Nanobody substitutions at the helical face of a Nereida HPt domain

A glutamate stands out on one face of the HPt domain-containing protein from Nereida, its carboxylate set among leucine, isoleucine and phenylalanine side chains. This largely helical surface is the target site for a nanobody (VHH). All structures and outcomes here come from computation, and none has been tested in an experiment.

Target sequence: MIDWAQVRALQSDVGDEIFDEVVKIFDIETRGLIGALEGSTTDAERSKIAHGIRGSAVNFGMSDVVEAAKQIEQQPENVAHVATLRQAYDSTIDVFLTNLGAKRLNQEFG

Starting nanobody: QVQLVESGGGLVQPGRSLRLSCAASGYLFRILGLAWYRQAPGKQRELVASINQVGTTNYADSVKGRFTISRDNGKNTVYLQMNSLKPEDTAVYYCNVGELSYWGQGTQVTVSS

Structure prediction before any mutation:
Amino acid sequence: MIDWAQVRALQSDVGDEIFDEVVKIFDIETRGLIGALEGSTTDAERSKIAHGIRGSAVNFGMSDVVEAAKQIEQQPENVAHVATLRQAYDSTIDVFLTNLGAKRLNQEFG
Amino acid sequence: QVQLVESGGGLVQPGRSLRLSCAASGYLFRILGLAWYRQAPGKQRELVASINQVGTTNYADSVKGRFTISRDNGKNTVYLQMNSLKPEDTAVYYCNVGELSYWGQGTQVTVSS
Repeated sequence: MIDWAQVRALQSDVGDEIFDEVVKIFDIETRGLIGALEGSTTDAERSKIAHGIRGSAVNFGMSDVVEAAKQIEQQPENVAHVATLRQAYDSTIDVFLTNLGAKRLNQEFG
Repeated sequence: QVQLVESGGGLVQPGRSLRLSCAASGYLFRILGLAWYRQAPGKQRELVASINQVGTTNYADSVKGRFTISRDNGKNTVYLQMNSLKPEDTAVYYCNVGELSYWGQGTQVTVSS
């Protein structure tokens, strides 16, 4: 689930010219954090990384990713939650980029 | 629009300290990694220090142990504490978010005896 009002707020804040670059870099950096999360070996490390992912995902309106990261923060010993976060992110970013493309086409006619 | 405002530069003697600040408007400092770069006259811009969303830091070898990057998300500000300054640290210092292609004016640091 994506809060598109939050996405539009972010887009307005950074400006249309660099928003695509911001999205691309966010995806790269978030995948890096998820990779670090998957390689983590302590509860403290896992919780810290999940907290960072949650903070970034909130600003992109990615509520499913926020909830999955929150579960890791609450139960960092349960490594199955890490796979859940990866799946939530992969699904959400796919939907996000697809719908962002559609919204861009509408902006060109507006 | 993105706004990045660097400050805190100046002229100092070798061995002294400076603290650079970079303020940004909006959400960017919370969603992307932050970095300080520097550019000396006639040289390419180089990474000095970076801090990611979870607080993991990296430093150029030339500044390890002397410089510290930090962030205050409540103030949308990134800092560079520069200790034991050397003449070779003389440069314009720029903050950057996420390696975006947008750059501020920078702040001049001059280390001279």

Numbering runs sequentially along each chain, without an antibody scheme. In the starting model, the glutamate, target E29, hydrogen-bonds to the backbone of nanobody G33 and to nanobody Q53. From CDR1, Y27, L28, I31 and L32 cover a mostly hydrophobic patch that includes target L10, V14, V22, I25, F26 and F60. V54 in CDR2 rests on target L33, K48 and I49, while L100 and S101 in CDR3 meet the helix carrying target E21.

Substitutions are always in the nanobody. Each mutant is made from and compared with the reference, the best design up to that point, which at first is the starting sequence.

Mutant 1. R30Q is predicted to be neutral, and the reference is unchanged. The CDR1 arginine only grazes target S56 and N59, and glutamine does the same. In this background, the positive charge and longer reach seem to add little.

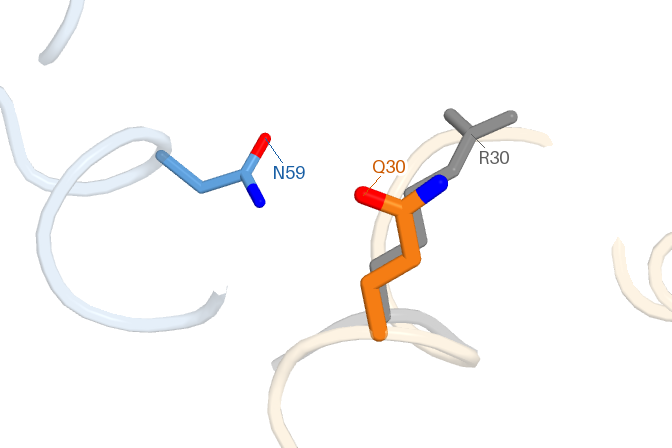
R30Q beside target N59, with the old side chain in gray, the new one in orange and target residues in blue. Each close-up shows one of several predicted models, with close polar atoms joined by dashes; the description keeps to bonds found in a majority of the models.

Mutant 2. With L100H, predicted affinity falls sharply, and the substitution is dropped. The CDR3 leucine lies against target E21, V22 and I25. The histidine mutant cannot be placed reliably, so its contacts are unknown. A flat, polar ring is plausibly a poor replacement for an aliphatic side chain that fits against valine and isoleucine.

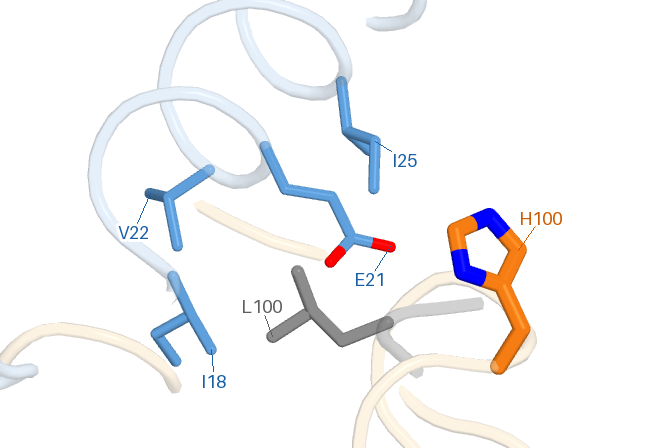
L100H laid onto the earlier design's pose, with target I18, E21, V22 and I25.

Mutant 3. I31R ranks far lower and is set aside. In CDR1, the isoleucine packs against target L10, N59 and F60 while its backbone hydrogen-bonds to target S56. The arginine mutant yields no trustworthy binding arrangement. The likely difficulty is fitting a long, charged side chain into a spot lined by leucine and phenylalanine.

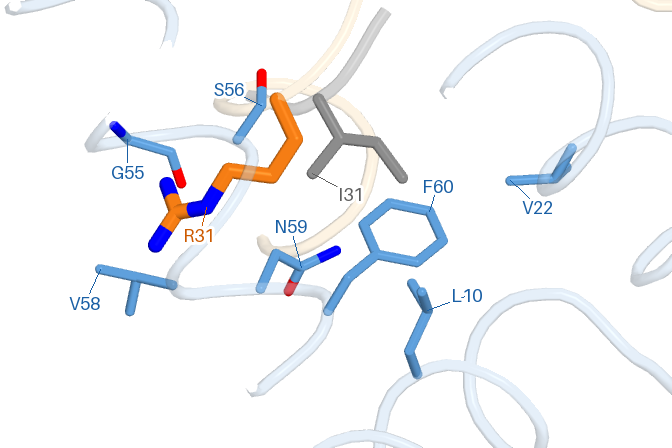
I31R with target L10, V22, G55, S56, V58, N59 and F60.

Mutant 4. G26Y is predicted to be beneficial and becomes the reference. The CDR1 glycine brushes target D13, whereas the tyrosine brushes target N59. Its neighbor Y27 gains packing on target N59, and L100 loses its packing on target V22. Since the new ring makes so little contact, the benefit may be indirect: replacing a flexible glycine could change how the loop sits.

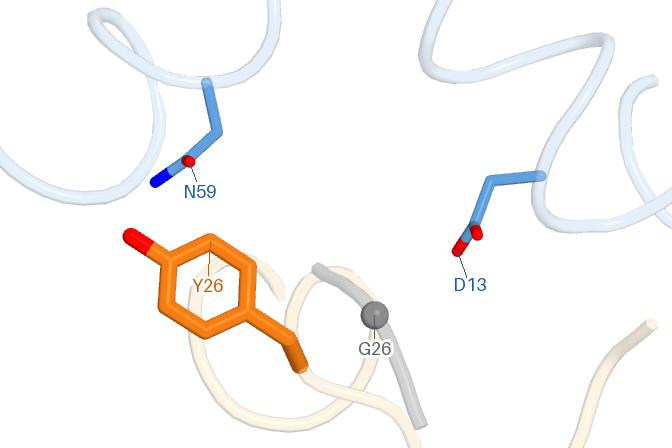
G26Y with target D13 and N59.

Mutant 5. Predicted affinity rises with V54I+T56I, and both CDR2 substitutions are carried forward. I54 keeps the valine's packing on target L33 and I49 but gives up the packing and backbone hydrogen bond with target K48. Position 56 has no stable contact as either threonine or isoleucine. In CDR1, R30 now packs on target N59 and I31 on target F26. A larger aliphatic side chain at 54 may suit its hydrophobic partners, but neither substitution is tested alone, so the credit belongs to the pair.

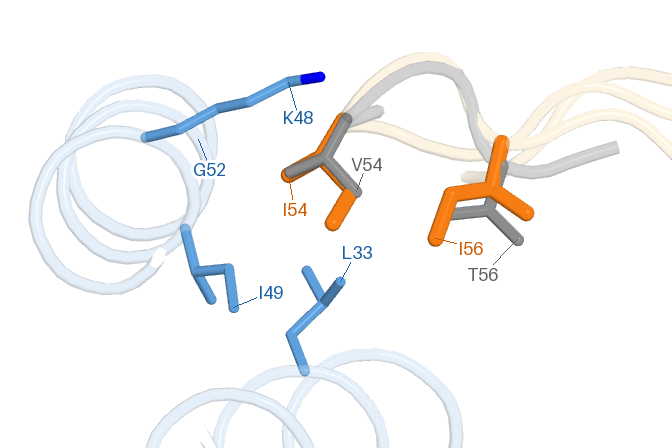
V54I+T56I with target L33, K48, I49 and G52.

Mutant 6. N58K+E99Y is predicted to be strongly deleterious, and neither substitution is kept. Position 58 in CDR2 stays clear of the target. In CDR3, E99 lightly touches target E21 and I25, and the tyrosine holds no lasting contact. Nanobody I54 regains target K48, but framework residue V2 loses target V14 and I31 loses target F26. These shifts suggest an indirect disturbance, although they explain neither the size of the drop nor which substitution causes it.

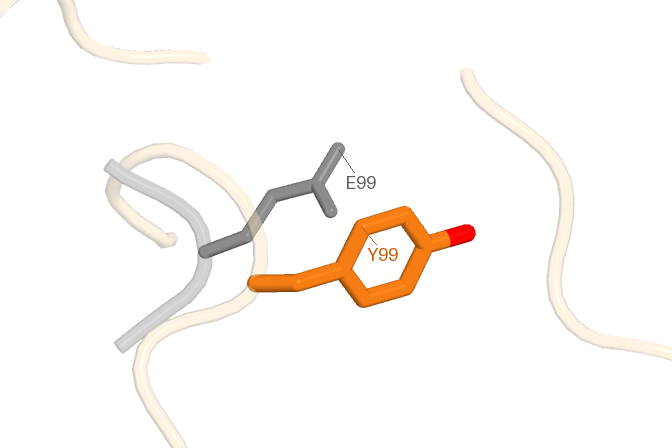
E99Y, with no target residue near enough to be drawn.

Mutant 7. L28V ranks lower, so leucine stays. This CDR1 side chain spans target V14 and V22, while valine barely reaches V14 and no longer packs on V22. Nanobody I54 recovers its backbone hydrogen bond to target K48, evidently without making up the difference. Valine is still hydrophobic, but it appears too short to bridge the two target residues.

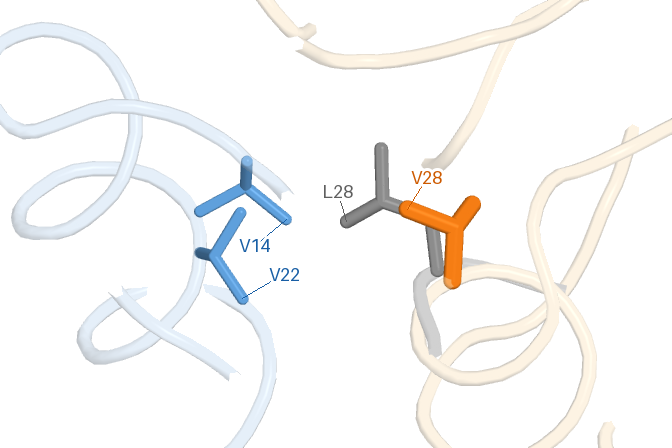
L28V with target V14 and V22.

Mutant 8. G33S raises predicted affinity and joins G26Y+V54I+T56I in the reference. The CDR1 glycine can hydrogen-bond to target E29 only through its backbone. Serine keeps that bond and adds one from its side chain. A small hydroxyl donor is a natural partner for a carboxylate in hydrophobic surroundings, and this is the probable source of the gain.

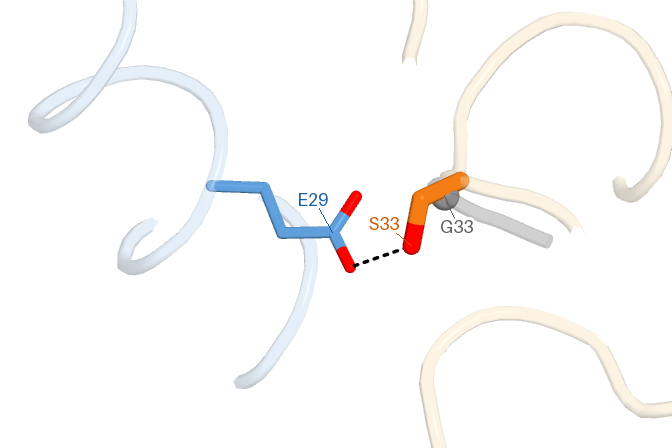
G33S with target E29.

Mutant 9. For L28V+N58D, predicted affinity falls steeply, and the reference stands. V28 packs on target V14 but lacks the leucine's contact with target V22. Position 58 has no persistent contact before or after the change. The shorter side chain at 28 probably contributes, yet the contacts do not show why this pair fares so much worse than L28V did in the previous background.

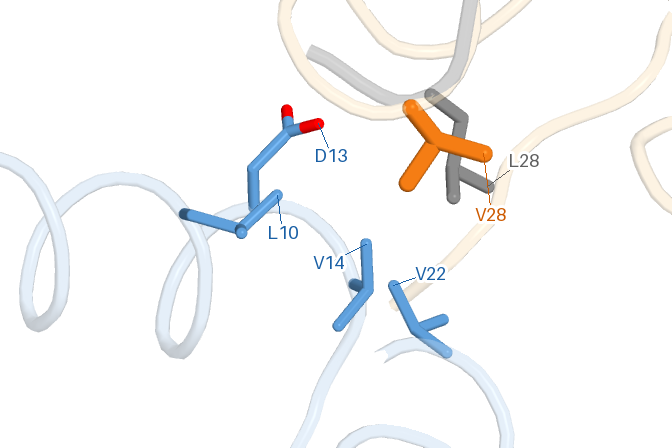
L28V with target L10, D13, V14 and V22.

Mutant 10. R30Q+G55D is predicted to be deleterious and is not adopted. R30 packs on target N59 in the reference, whereas Q30 makes a backbone hydrogen bond to target S56. The new CDR2 aspartate skims target K48, which the glycine does not steadily touch, but forms no salt bridge. Nanobody I54 gains packing on target K48, while L28 loses its packing on target V14 and I31 its packing on target S56. A looser CDR1 may account for the result, and either substitution could be responsible.

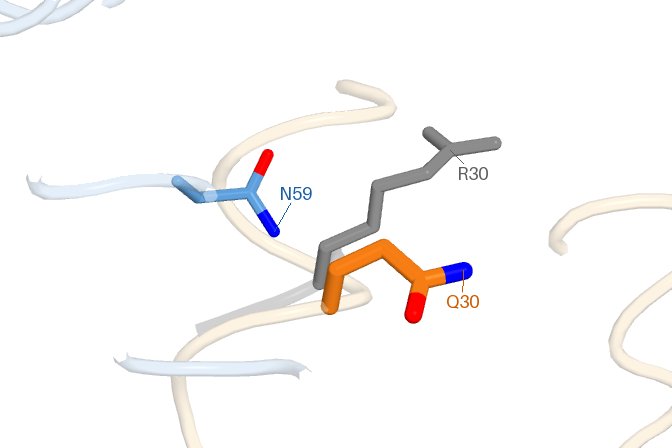
R30Q with target N59.

Mutant 11. L28V, now alone in the reference that carries S33, ranks lower and is discarded. Valine holds target V14 but misses target V22, and nanobody R30 comes away from target N59. The recurring loss of V22 supports the inference that position 28 needs the reach of leucine.

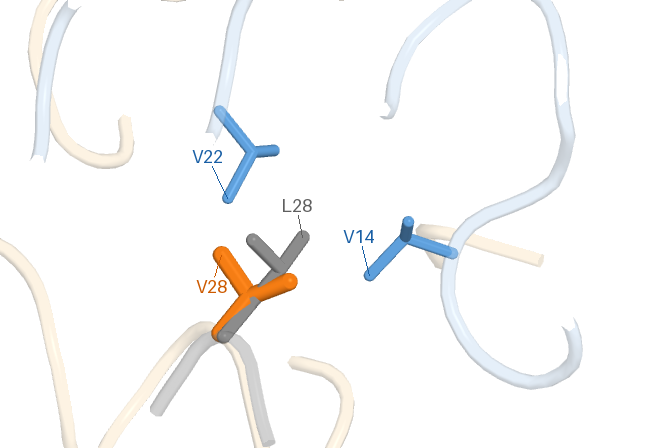
L28V with target V14 and V22.

Mutant 12. R30Q on its own lowers predicted affinity by a wide margin, so arginine is retained. Packing on target N59 gives way to glancing contact with target S56 and N59, and neighboring I31 loses target L10. The same substitution is neutral in mutant 1, where the arginine hardly touches the target. Its value therefore seems to depend on the background, perhaps because it helps seat CDR1 once the loop lies against N59.

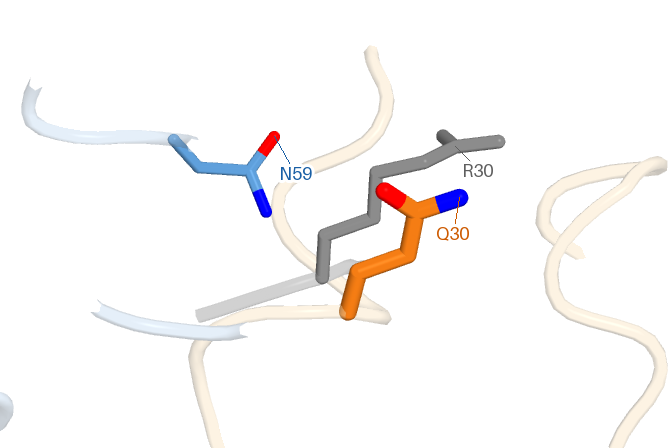
R30Q with target N59.

Mutant 13. L28V+R30Q ranks below the reference and goes no further. V28 keeps only target V14, and nanobody I31 loses its backbone hydrogen bond to target S56. Q30 does pack on target N59 here, which may be why the penalty is milder than for R30Q alone. The costs of the two substitutions do not simply add up.

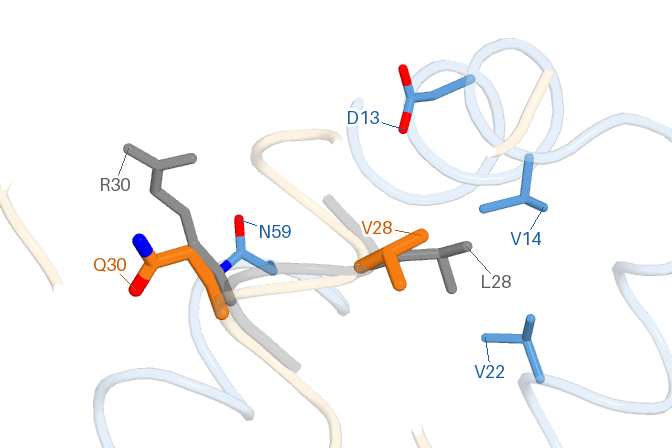
L28V+R30Q with target D13, V14, V22 and N59.

Mutant 14. With L28V+G55D, predicted affinity falls, leaving the reference as it is. V28 makes only marginal contact with target V14 and no longer packs on target V22, while D55 finds no steady partner. Nanobody I54 picks up target K48, but R30 loses target N59 and I31 loses its backbone hydrogen bond to target S56. The outcome resembles that of L28V alone, so no separate effect can be assigned to G55D.

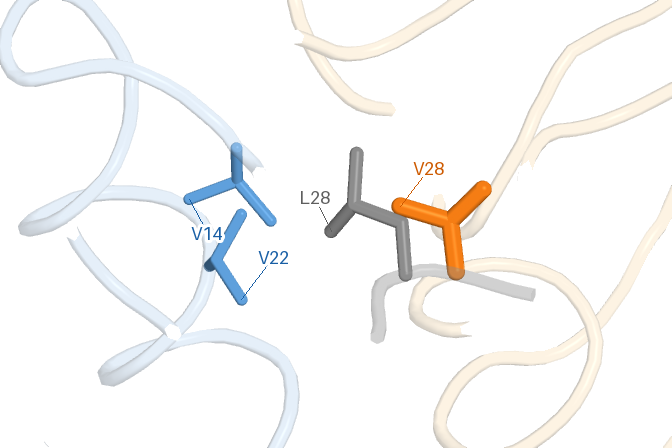
L28V with target V14 and V22.

Mutant 15. L34K+N58D is predicted to be neutral and does not displace the reference. Neither position 34 in CDR1 nor position 58 in CDR2 has a sustained contact with the target, before or after substitution. That may be why two new charges are tolerated, although opposing effects could also cancel.

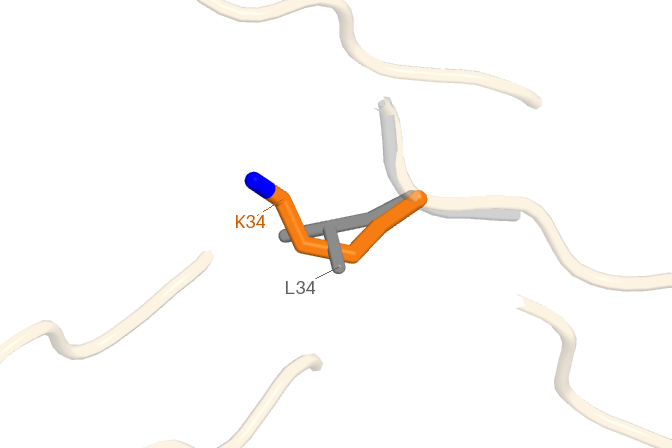
L34K, with no target residue near enough to be drawn.

Mutant 16. R30Q+N58D ranks lower and is left behind. Q30 packs on target N59 as the arginine does, and D58 remains out of contact. However, nanobody Y27 loses its packing on target N59 and I31 its packing on target S56. Keeping the N59 contact at position 30 is thus not enough. The arginine may also support its neighbors, since I31 loses a contact in every Q30 mutant of this reference.

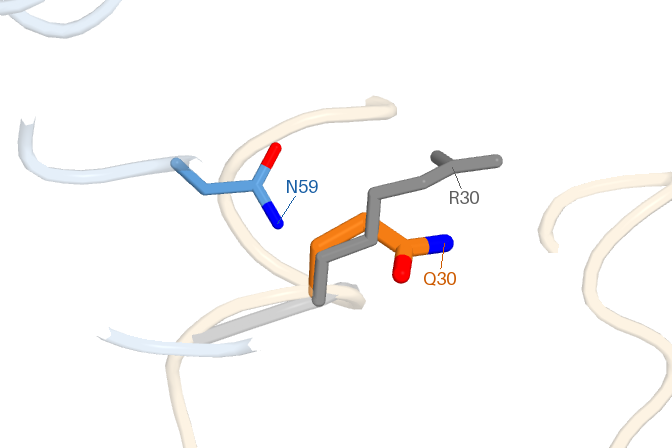
R30Q with target N59.

Mutant 17. L28K is predicted to be strongly deleterious and is not taken up. The lysine leaves target V14 and V22, packs on target L10 and N59, and forms a salt bridge with target D13. Meanwhile, nanobody Y27 and R30 both lose target N59, and I31 loses target L10. The ion pair apparently cannot repay the lost hydrophobic packing and the disruption along CDR1. Together with the valine mutants, this suggests that position 28 needs both length and nonpolar character.

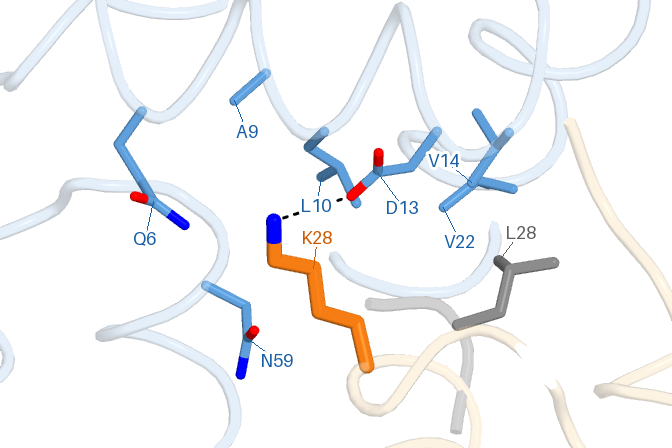
L28K with target Q6, A9, L10, D13, V14, V22 and N59.

The best design overall is mutant 8, which carries G26Y+G33S+V54I+T56I. It ranks far higher than the starting nanobody, and its interface is predicted with moderate confidence.

Final nanobody: QVQLVESGGGLVQPGRSLRLSCAASYYLFRILSLAWYRQAPGKQRELVASINQIGITNYADSVKGRFTISRDNGKNTVYLQMNSLKPEDTAVYYCNVGELSYWGQGTQVTVSS

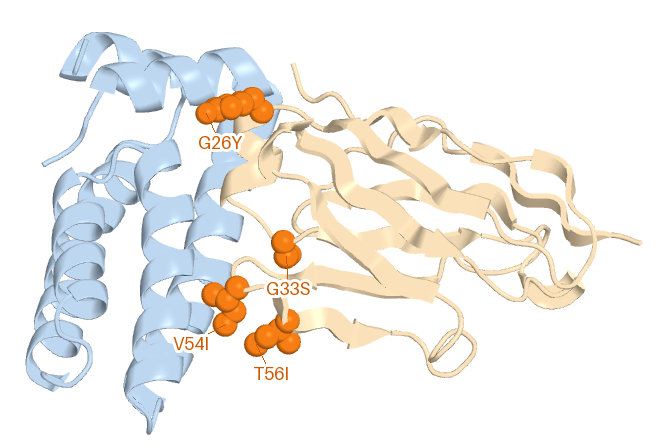
The whole final complex, with the target in pale blue, the nanobody in pale orange and the side chains that differ from the start as orange spheres.

Against this target, the predictions favor a hydrophobic core with hydrogen-bond donors placed at the glutamates. The core calls for leucine at nanobody position 28 to span target V14 and V22, isoleucine at 31 against target L10 and F60, and leucine at 100 against target V22 and I25. Target E29 is best served by serine at nanobody position 33, bonding through both backbone and side chain. Around these, the predictions favor tyrosine at 26, arginine at 30 beside target N59, and the isoleucine pair at 54 and 56, of which only 54 packs on the target, at L33 and I49.

Other nanobody residues contribute to the modelled interface but are never varied: Q1, V2 and Y27 around target D13 and V14, L32 on target I25 and F26, Q53 at target E29, and S101 at target E21.

The predictions argue against charged or polar replacements in the core, even one that gains a salt bridge, and against shortening the side chain at 28. They also disfavor glutamine at 30 once the arginine packs on the target, and the N58K+E99Y pair. New charges at positions 34, 55 and 58, tried only in pairs of substitutions, bring no predicted gain.